Fitting a nanobody to a viral KOW domain-containing protein

A surface that mixes charged and oily groups poses an awkward problem, because a binder must cover the nonpolar parts without leaving the polar ones stripped of water and unpaired. The site considered here, on a KOW domain-containing protein from an unclassified Jujuvirus, set arginines among phenylalanines, methionines and threonines on a scaffold made mostly of strands and loops. Every structure and binding effect described here was predicted by computation, not measured.

The target sequence, possibly a single domain of the protein, was: MTTRVVAVDGFRIGDRVVVVDSMGPAGKHLVGDYGKVCRLFGGRMSFIQVDLTKSATTRTFQPHCLEHVD

The starting binder, a nanobody of 117 residues, was: QVQLQESGGGLVQPGGSLRLSCAASGSSISLYVMGWYRQAPGKQRELVAAIISNGDEIYADSVKGRFTISRDNAKNTVYLQMNSLKPEDTAVYYCTAQDEDSDLDYWGQGTQVTVSS

Modelled complex:
């Protein structure tokens, strides 16, 4: 039986977020982009996938690279 | 289930390079977040790099610009190219596979990397 992940470090699918740090050199242009959380990875390492609006792409981040938008 | 075997570790001088390999069997690596962790004596394990099924690469700040993760799905193998090595990179390096739909993960037995003059 596989445990379904519903939240990672306070992020849930559908949350609105902004990118505040890059995951590597290829991602520096994504800082300031925003979107909605579309997928969560909650195993030993926590990762969050976001459907980004400005770049029109889906990218993966560690939680510290994202902040909630209000 | 997936079984993971690391190779390519060794002794290298500062400024040198090594390429680690992680051969997987039992399941396709394309189904997992594939990653490399390291643990130095007396320290906690830390993420070095990960590659997501969609191809996204994630790096620890301490290795950005020096290390590159890659995968070859046809060979069911993940690589870590380590350049500009420093003594602080000395550690046992572990290959990991994390199920993308759950919190289950799998680990190799590790390969020693030693950076010393």
């Amino acid at each position: 039986m596989t445990t379904r992940v519903v939240a990672v470090d306070g992020f849930r699918i559908g949350d609105r977020v902004v990118v505040v740090d890059s995951m590597g050199p290829a991602g520096k242009h994504l800082v300031g982009d925003y979107g909605k959380v579309c997928r969560l990875f909650g195993g030993r390492m926590s990762f969050i996938q976001v459907d980004l609006t400005k770049s029109a792409t889906t990218r993966t981040f560690q939680p510290h690279c994202l902040e909630h938008v209000d | 289930q997936v079984q993971l075997q690391e190779s390519g570790g060794g002794l290298v001088q500062p400024g040198g390079s090594l390429r680690l390999s992680c051969a997987a069997s039992g399941s396709s690596i394309s189904l997992y977040v594939m990653g490399w962790y390291r643990q130095a004596p007396g320290k906690q394990r830390e993420l070095v790099a990960a590659i997501i099924s969609n191809g996204d690469e994630i790096y620890a700040d301490s290795v950005k610009g020096r290390f590159t993760i890659s995968r070859d799905n046809a060979k069911n193998t993940v690589y870590l190219q380590m350049n500009s090595l420093k003594p602080e990179d000395t550690a046992v390096y572990y290959c990991t596979a994390q199920d993308e739909d759950s919190d289950l993960d799998y680990w190799g037995q590790g390969t020693q990397v030693t950076v010393s003059s």

Residues were numbered sequentially along each chain, not by an antibody convention, and the binder's three variable loops were called CDR1, CDR2 and CDR3. Each design was made from, and compared with, the best one so far, termed the template.

The first design carried the swap Tyr59→Lys in the binder's CDR2. The starting nanobody could not be placed reliably on the target, so the tyrosine had no known partners. The swap was predicted to be deleterious. The lysine variant could not be placed either, leaving no structural explanation, and the starting sequence remained the template.

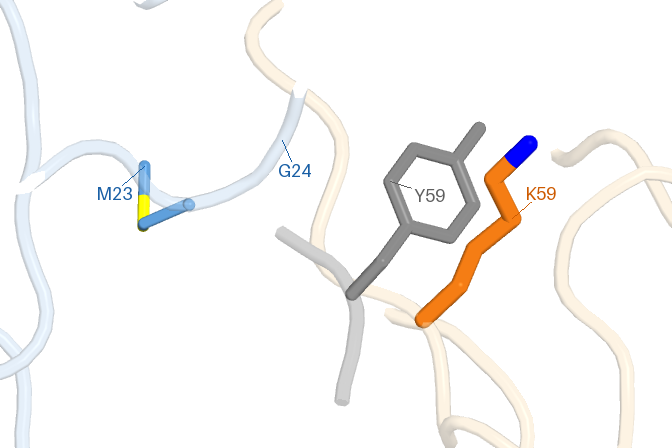
Tyr59→Lys near target Met23 and Gly24, with the old side chain in gray, the new one in orange and target residues in blue. Throughout, dashed lines are the polar contacts of just the one model drawn; some don't hold up in repeat predictions, and the text doesn't count them.

Next came Ser102→Thr in CDR3, where the serine's contacts were likewise unknown. This design was a better predicted binder and became the template. It adopted a credible position on the target, with the threonine just grazing target Thr2. So light a contact hardly explained the gain, although a branched side chain may have steadied the loop.

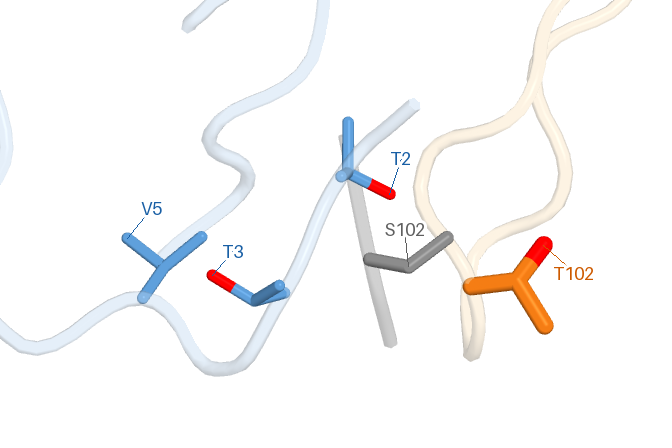
Ser102→Thr, shown with target Thr2, Thr3 and Val5.

Two swaps were then made together, Glu57→Tyr in CDR2 and Asp105→Gln in CDR3. The glutamate had only brushed target Met23, whereas the aspartate had formed a salt bridge with target Arg44. The pair was predicted to weaken binding greatly and was dropped. No dependable arrangement of the complex remained. Loss of the salt bridge was a plausible cause, but this design alone could not separate the two swaps.

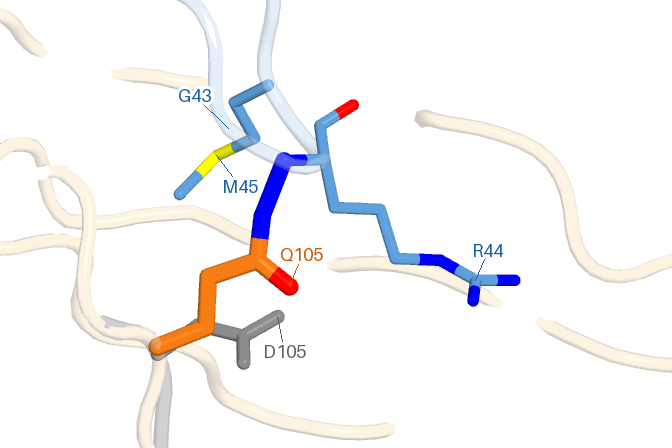
Asp105→Gln, one of the paired swaps, with target Gly43, Arg44 and Met45.

Asp103→Glu lengthened a CDR3 side chain that lay against target Gly42 and Gly43 and hydrogen-bonded to the backbone of the former. The change was expected to hurt, and the aspartate stayed. The variant had no well-defined binding geometry. Since the charge was unchanged, the fault may have lain in where the longer side chain put it.

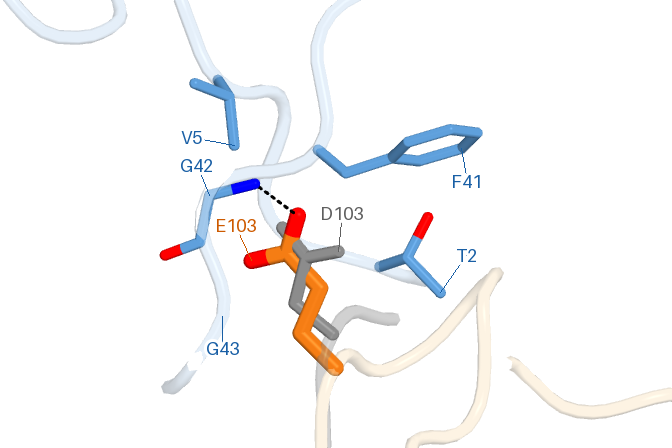
Asp103→Glu among target Thr2, Val5, Phe41, Gly42 and Gly43.

At the same position, Asp103→Gly removed the side chain that had rested on the two target glycines. This was predicted to be neutral, and the template stood. The new glycine made only glancing contact with target Gly42, Gly43 and Arg44, and binder Leu47 lost its packing against target Phe47. However, binder Gln98 picked up a hydrogen bond to the backbone of target Gly42, which may have compensated.

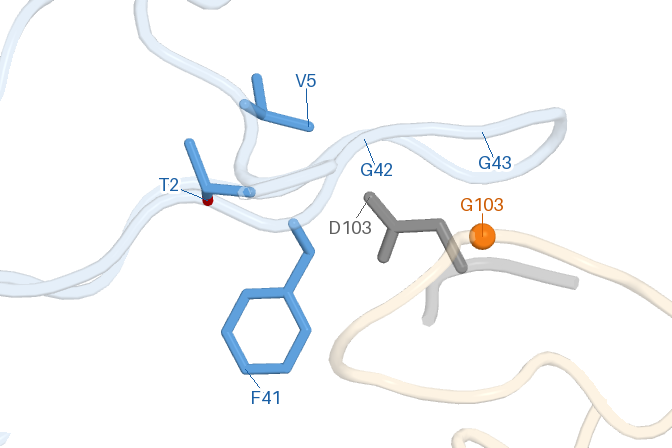
Asp103→Gly among target Thr2, Val5, Phe41, Gly42 and Gly43.

The swap Glu100→Asp shortened another acidic residue of CDR3. The glutamate had formed a salt bridge with target Arg39, hydrogen-bonded to it through its own backbone, and leaned on target Phe41. The result was a poorer predicted binder, which was set aside. Its position on the target was uncertain. Glutamate's extra methylene probably allowed it to reach the arginine while also covering the aromatic ring.

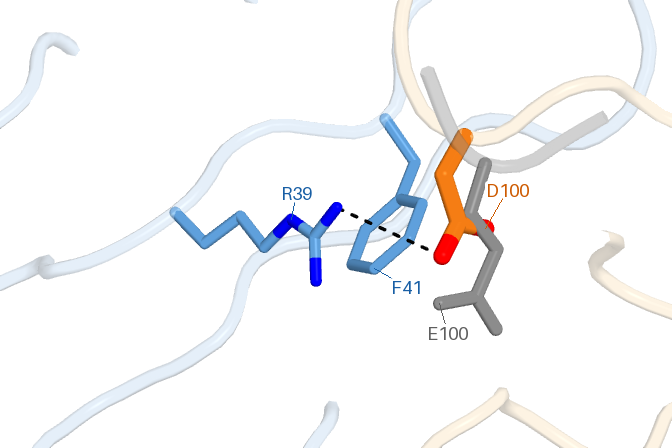
Glu100→Asp beside target Arg39 and Phe41.

At the base of CDR3, Thr96→Ile replaced a residue in marginal contact with target Met45. The swap was predicted to strengthen binding, and it joined Thr102 in the template. Isoleucine packed against both Arg44 and Met45 of the target. Exchanging a hydroxyl for a larger hydrocarbon group probably gave a closer fit to the methionine and to the nonpolar stem of the arginine.

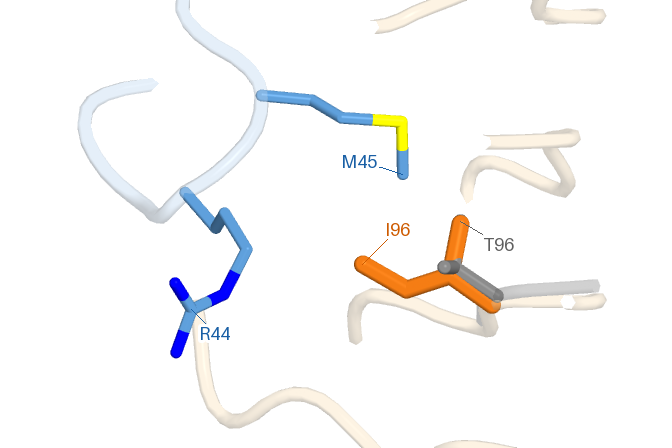
Thr96→Ile beside target Arg44 and Met45.

On this new template, Asp103→Tyr put an aromatic ring where the aspartate had met target Gly42 and Gly43. Predicted binding was essentially unchanged, and the swap was not adopted. Tyrosine spread over target Thr3, Val5 and Phe41 as well as both glycines, and binder Gln98 took over the hydrogen bond to the target Gly42 backbone. Meanwhile binder Ile96 lost its packing against target Arg44, perhaps cancelling the value of the wider contact.

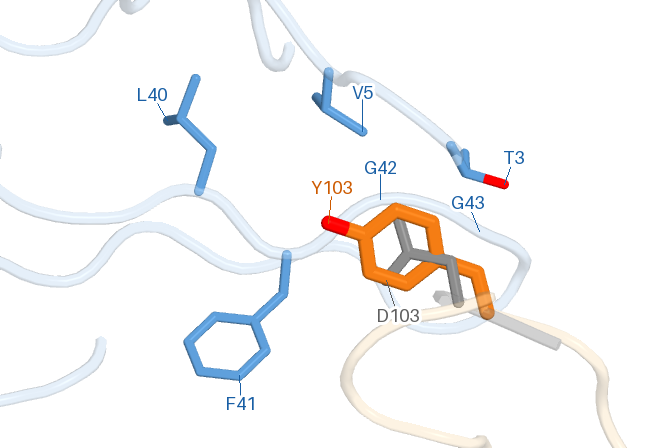
Asp103→Tyr with target Thr3, Val5 and Leu40 through Gly43.

In CDR2, Asp56→Ser altered a residue that packed against target Arg59 and Thr60, formed a salt bridge with the arginine, and hydrogen-bonded to both backbone and side chain of the threonine. The swap was predicted to be strongly deleterious and was discarded. The nanobody no longer had a reliable placement. Serine, shorter and uncharged, presumably could not sustain this polar network.

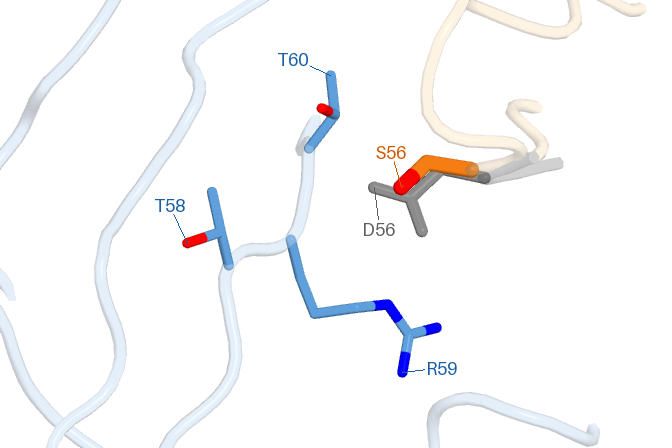
Asp56→Ser with target Thr58, Arg59 and Thr60.

The next design combined Asn54→Asp in CDR2 with Asp101→Arg in CDR3. The asparagine had skimmed target Gln49, Thr58 and Thr60, and the aspartate had formed a salt bridge with target Arg39. Together the swaps were expected to hurt, so neither was kept. Binder Asp54 gained a hydrogen bond to target Gln49, while binder Arg101 merely grazed target Thr2. The lost salt bridge may have outweighed the new bond, although neither swap was tested alone.

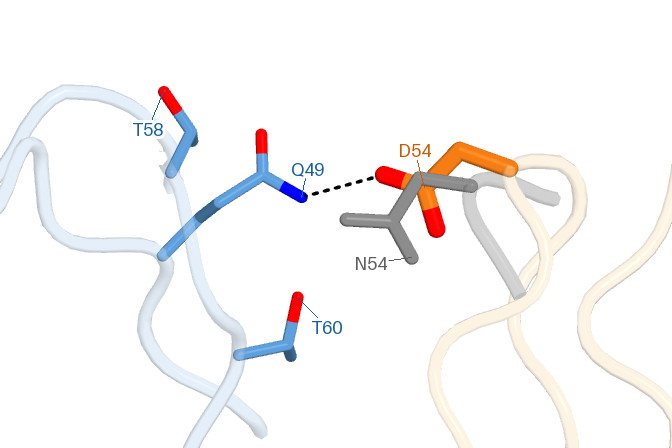
Asn54→Asp, one of the paired swaps, with target Gln49, Thr58 and Thr60.

Asp103→Ser placed a small, uncharged polar group at the position that had covered target Gly42 and Gly43. It was expected neither to help nor to hurt, and the template was retained. Serine preserved the hydrogen bond to the target Gly42 backbone, though packing on the glycines was lost, as was that of binder Ile96 on target Arg44. With glycine, tyrosine and serine all tolerated, this position apparently needed neither a charge nor a particular size.

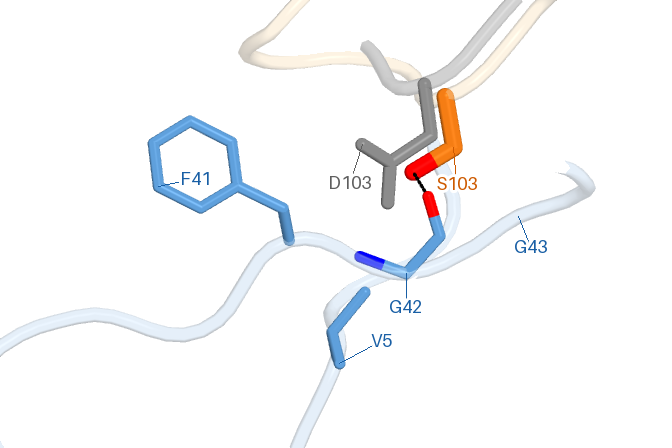
Asp103→Ser with target Val5, Phe41, Gly42 and Gly43.

Gln98→Leu exchanged an amide for a hydrocarbon in CDR3. The glutamine had nestled against target Gly43 and Met45 and hydrogen-bonded to the backbone of target Arg44 and Met45. This design was a far poorer predicted binder and was abandoned. It yielded no trustworthy complex. Leucine's side chain cannot form hydrogen bonds, so it probably left the backbone of the target loop without a partner.

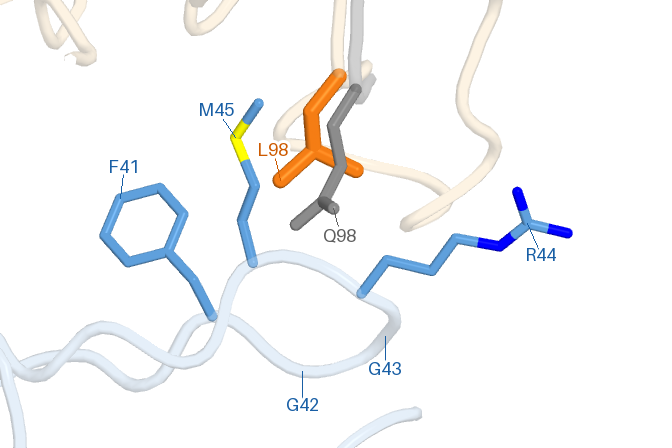
Gln98→Leu beside the target segment from Phe41 to Met45.

In CDR1, Gly35→Tyr introduced a large ring where the glycine had only just reached target Met45. The swap was predicted to weaken binding severely, and glycine was kept. No clear binding mode emerged. The likeliest reading was that there was little room for a side chain here, either next to the methionine or within the nanobody itself.

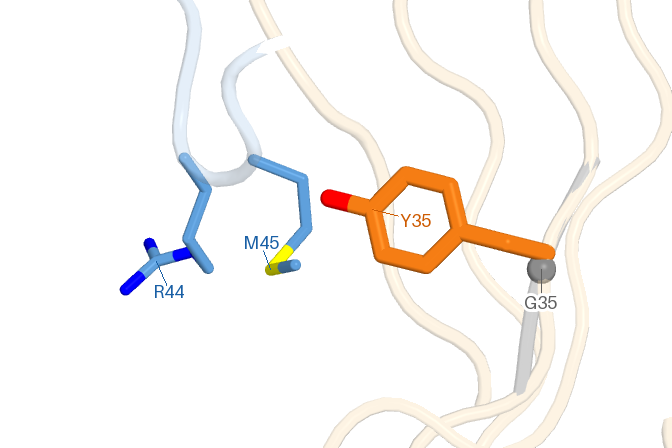
Gly35→Tyr near target Arg44 and Met45.

Gln98→Glu kept the shape of the binder residue that bonded to the backbone of target Arg44 and Met45, but gave it a charge. The change was predicted to be deleterious and was not carried forward. Glutamate retained those hydrogen bonds, yet packed on target Gly43 and Arg44 instead of Gly43 and Met45, and binder Asp103 lost its packing on target Gly42. The cost of removing water from a carboxylate may have made the neutral amide the better partner for this backbone.

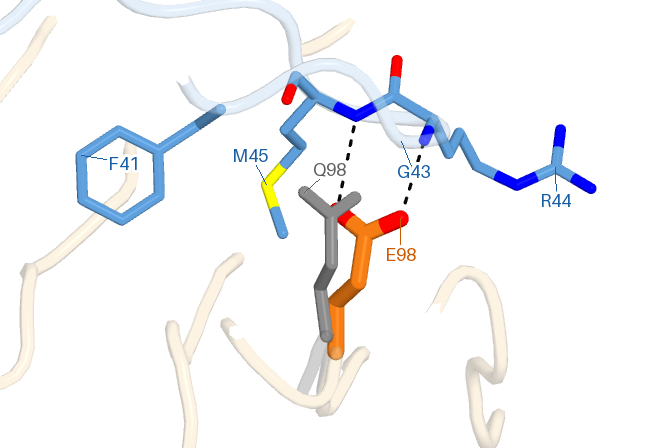
Gln98→Glu with target Phe41, Gly43, Arg44 and Met45.

Asp105→Gln then appeared alone, neutralizing the binder residue that packed against target Arg44 and paired with its charge. It was expected to hurt badly, and the template stood. Glutamine still lay against the arginine, but the salt bridge was gone, as was the packing of binder Ile96 on that residue. Binder Tyr37 gained a hydrogen bond to the arginine's backbone, while binder Arg45 came close to its positive charge. The aspartate therefore seemed both to hold target Arg44 and to offset a repulsion. Its loss was enough to account for the earlier result with Glu57→Tyr, whose own effect remained unknown.

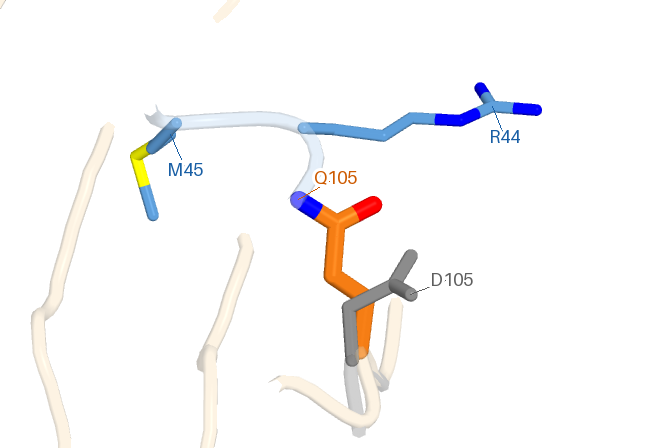
Asp105→Gln as a single swap, with target Arg44 and Met45.

Another double design paired Val33→Ile in CDR1 with Ile52→Val in CDR2. The valine had packed against target Phe41, Met45 and Phe47, and the isoleucine against target Phe47 and Thr60. The combination was predicted to be beneficial, and both swaps entered the template. Binder Ile33 kept the same partners, binder Val52 now met target Phe41 and Thr60, and binder Tyr37 gained a hydrogen bond to the target Arg44 backbone. Shifting bulk from one position to the other may have improved the hydrophobic fit, but neither swap could be credited separately.

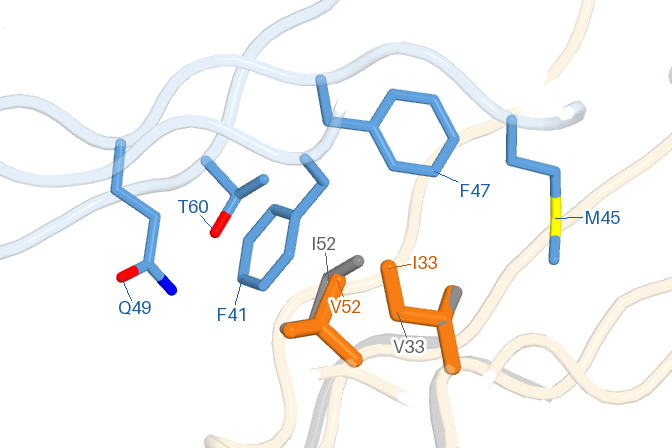
Val33→Ile and Ile52→Val with target Phe41, Met45, Phe47, Gln49 and Thr60.

Asp56→Asn removed the charge, while keeping the size, of the CDR2 residue that engaged target Arg59 and Thr60. The design was a poorer predicted binder, so the aspartate remained. Asparagine preserved the packing and the hydrogen bonds and lost only the salt bridge. The charge thus appeared to matter in itself, and the heavier penalty for serine suggested that the other contacts mattered too.

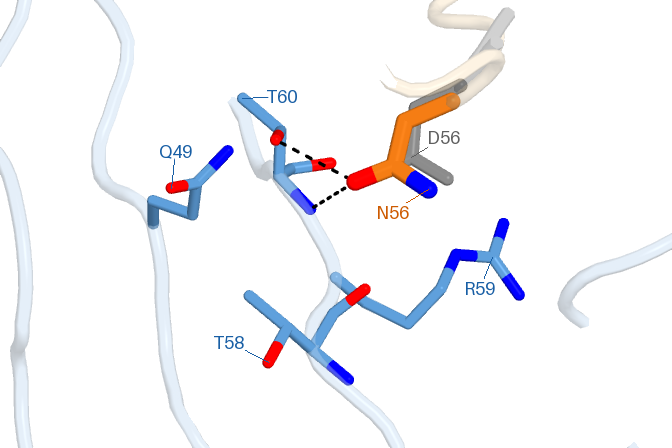
Asp56→Asn with target Gln49, Thr58, Arg59 and Thr60.

Gly35→Ser added a small side chain to the CDR1 position at the edge of target Met45. It was predicted to weaken binding sharply and was rejected. Serine found no consistent partner on the target. Binder Ile33 lost its packing on target Met45, binder Val52 its packing on target Phe41, and binder Tyr37 its hydrogen bond to target Arg44. Binder Arg45 also approached that arginine, while binder Lys64 gained contact with target Pro25. Even a small addition here seemed to push the interface out of register.

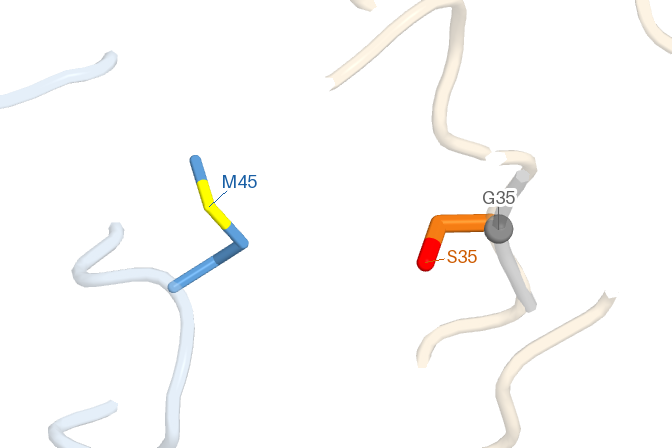
Gly35→Ser near target Met45.

In CDR2, Ala50→Glu replaced a methyl group that rested on target Phe47 with a longer, acidic side chain. The swap was predicted to be highly deleterious, and alanine was retained. The variant could not be positioned with any certainty. Crowding and the burial of a charge against a nonpolar ring were both likely causes.

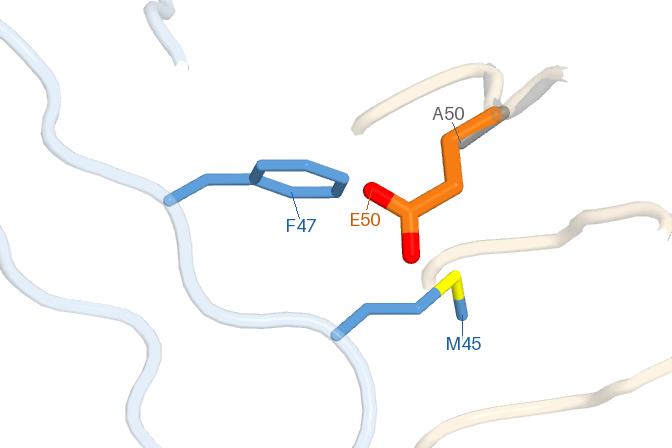
Ala50→Glu, laid onto the template's pose, with target Met45 and Phe47.

The best design overall was therefore the one carrying Val33→Ile, Ile52→Val, Thr96→Ile and Ser102→Thr. It was a far better predicted binder than the starting nanobody, and its modelled interface was well defined.

Its sequence was: QVQLQESGGGLVQPGGSLRLSCAASGSSISLYIMGWYRQAPGKQRELVAAIVSNGDEIYADSVKGRFTISRDNAKNTVYLQMNSLKPEDTAVYYCIAQDEDTDLDYWGQGTQVTVSS

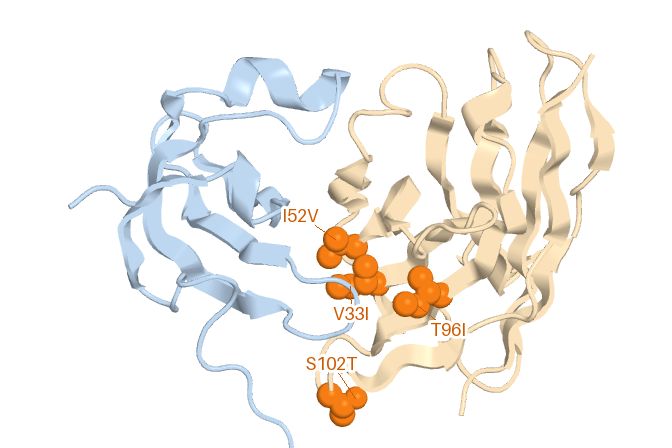
The whole final complex, with the target in pale blue, the binder in pale orange and the side chains that differ from the start as orange spheres.

Taken together, the predictions favored a closely fitted nonpolar center over target Phe41, Met45 and Phe47, supplied by binder Ile33, Tyr37, Leu47, Ala50, Val52, Ile58 and Ile96. Around it they favored acidic residues facing the target's arginines: binder Asp105 for Arg44, binder Asp56 for Arg59, and binder Glu100, probably aided by Asp101, for Arg39. The target backbone at Arg44 and Met45 was best served by the neutral amide of binder Gln98, whereas binder position 103 accepted every replacement tried except glutamate.

The predictions disfavored neutralizing binder Asp56 or Asp105, shortening Glu100, making position 98 oily or acidic, placing a long charged side chain at position 50, and adding even a small one at Gly35. What they rewarded was modest adjustment of branched side chains, with the salt bridges and backbone hydrogen bonds left intact.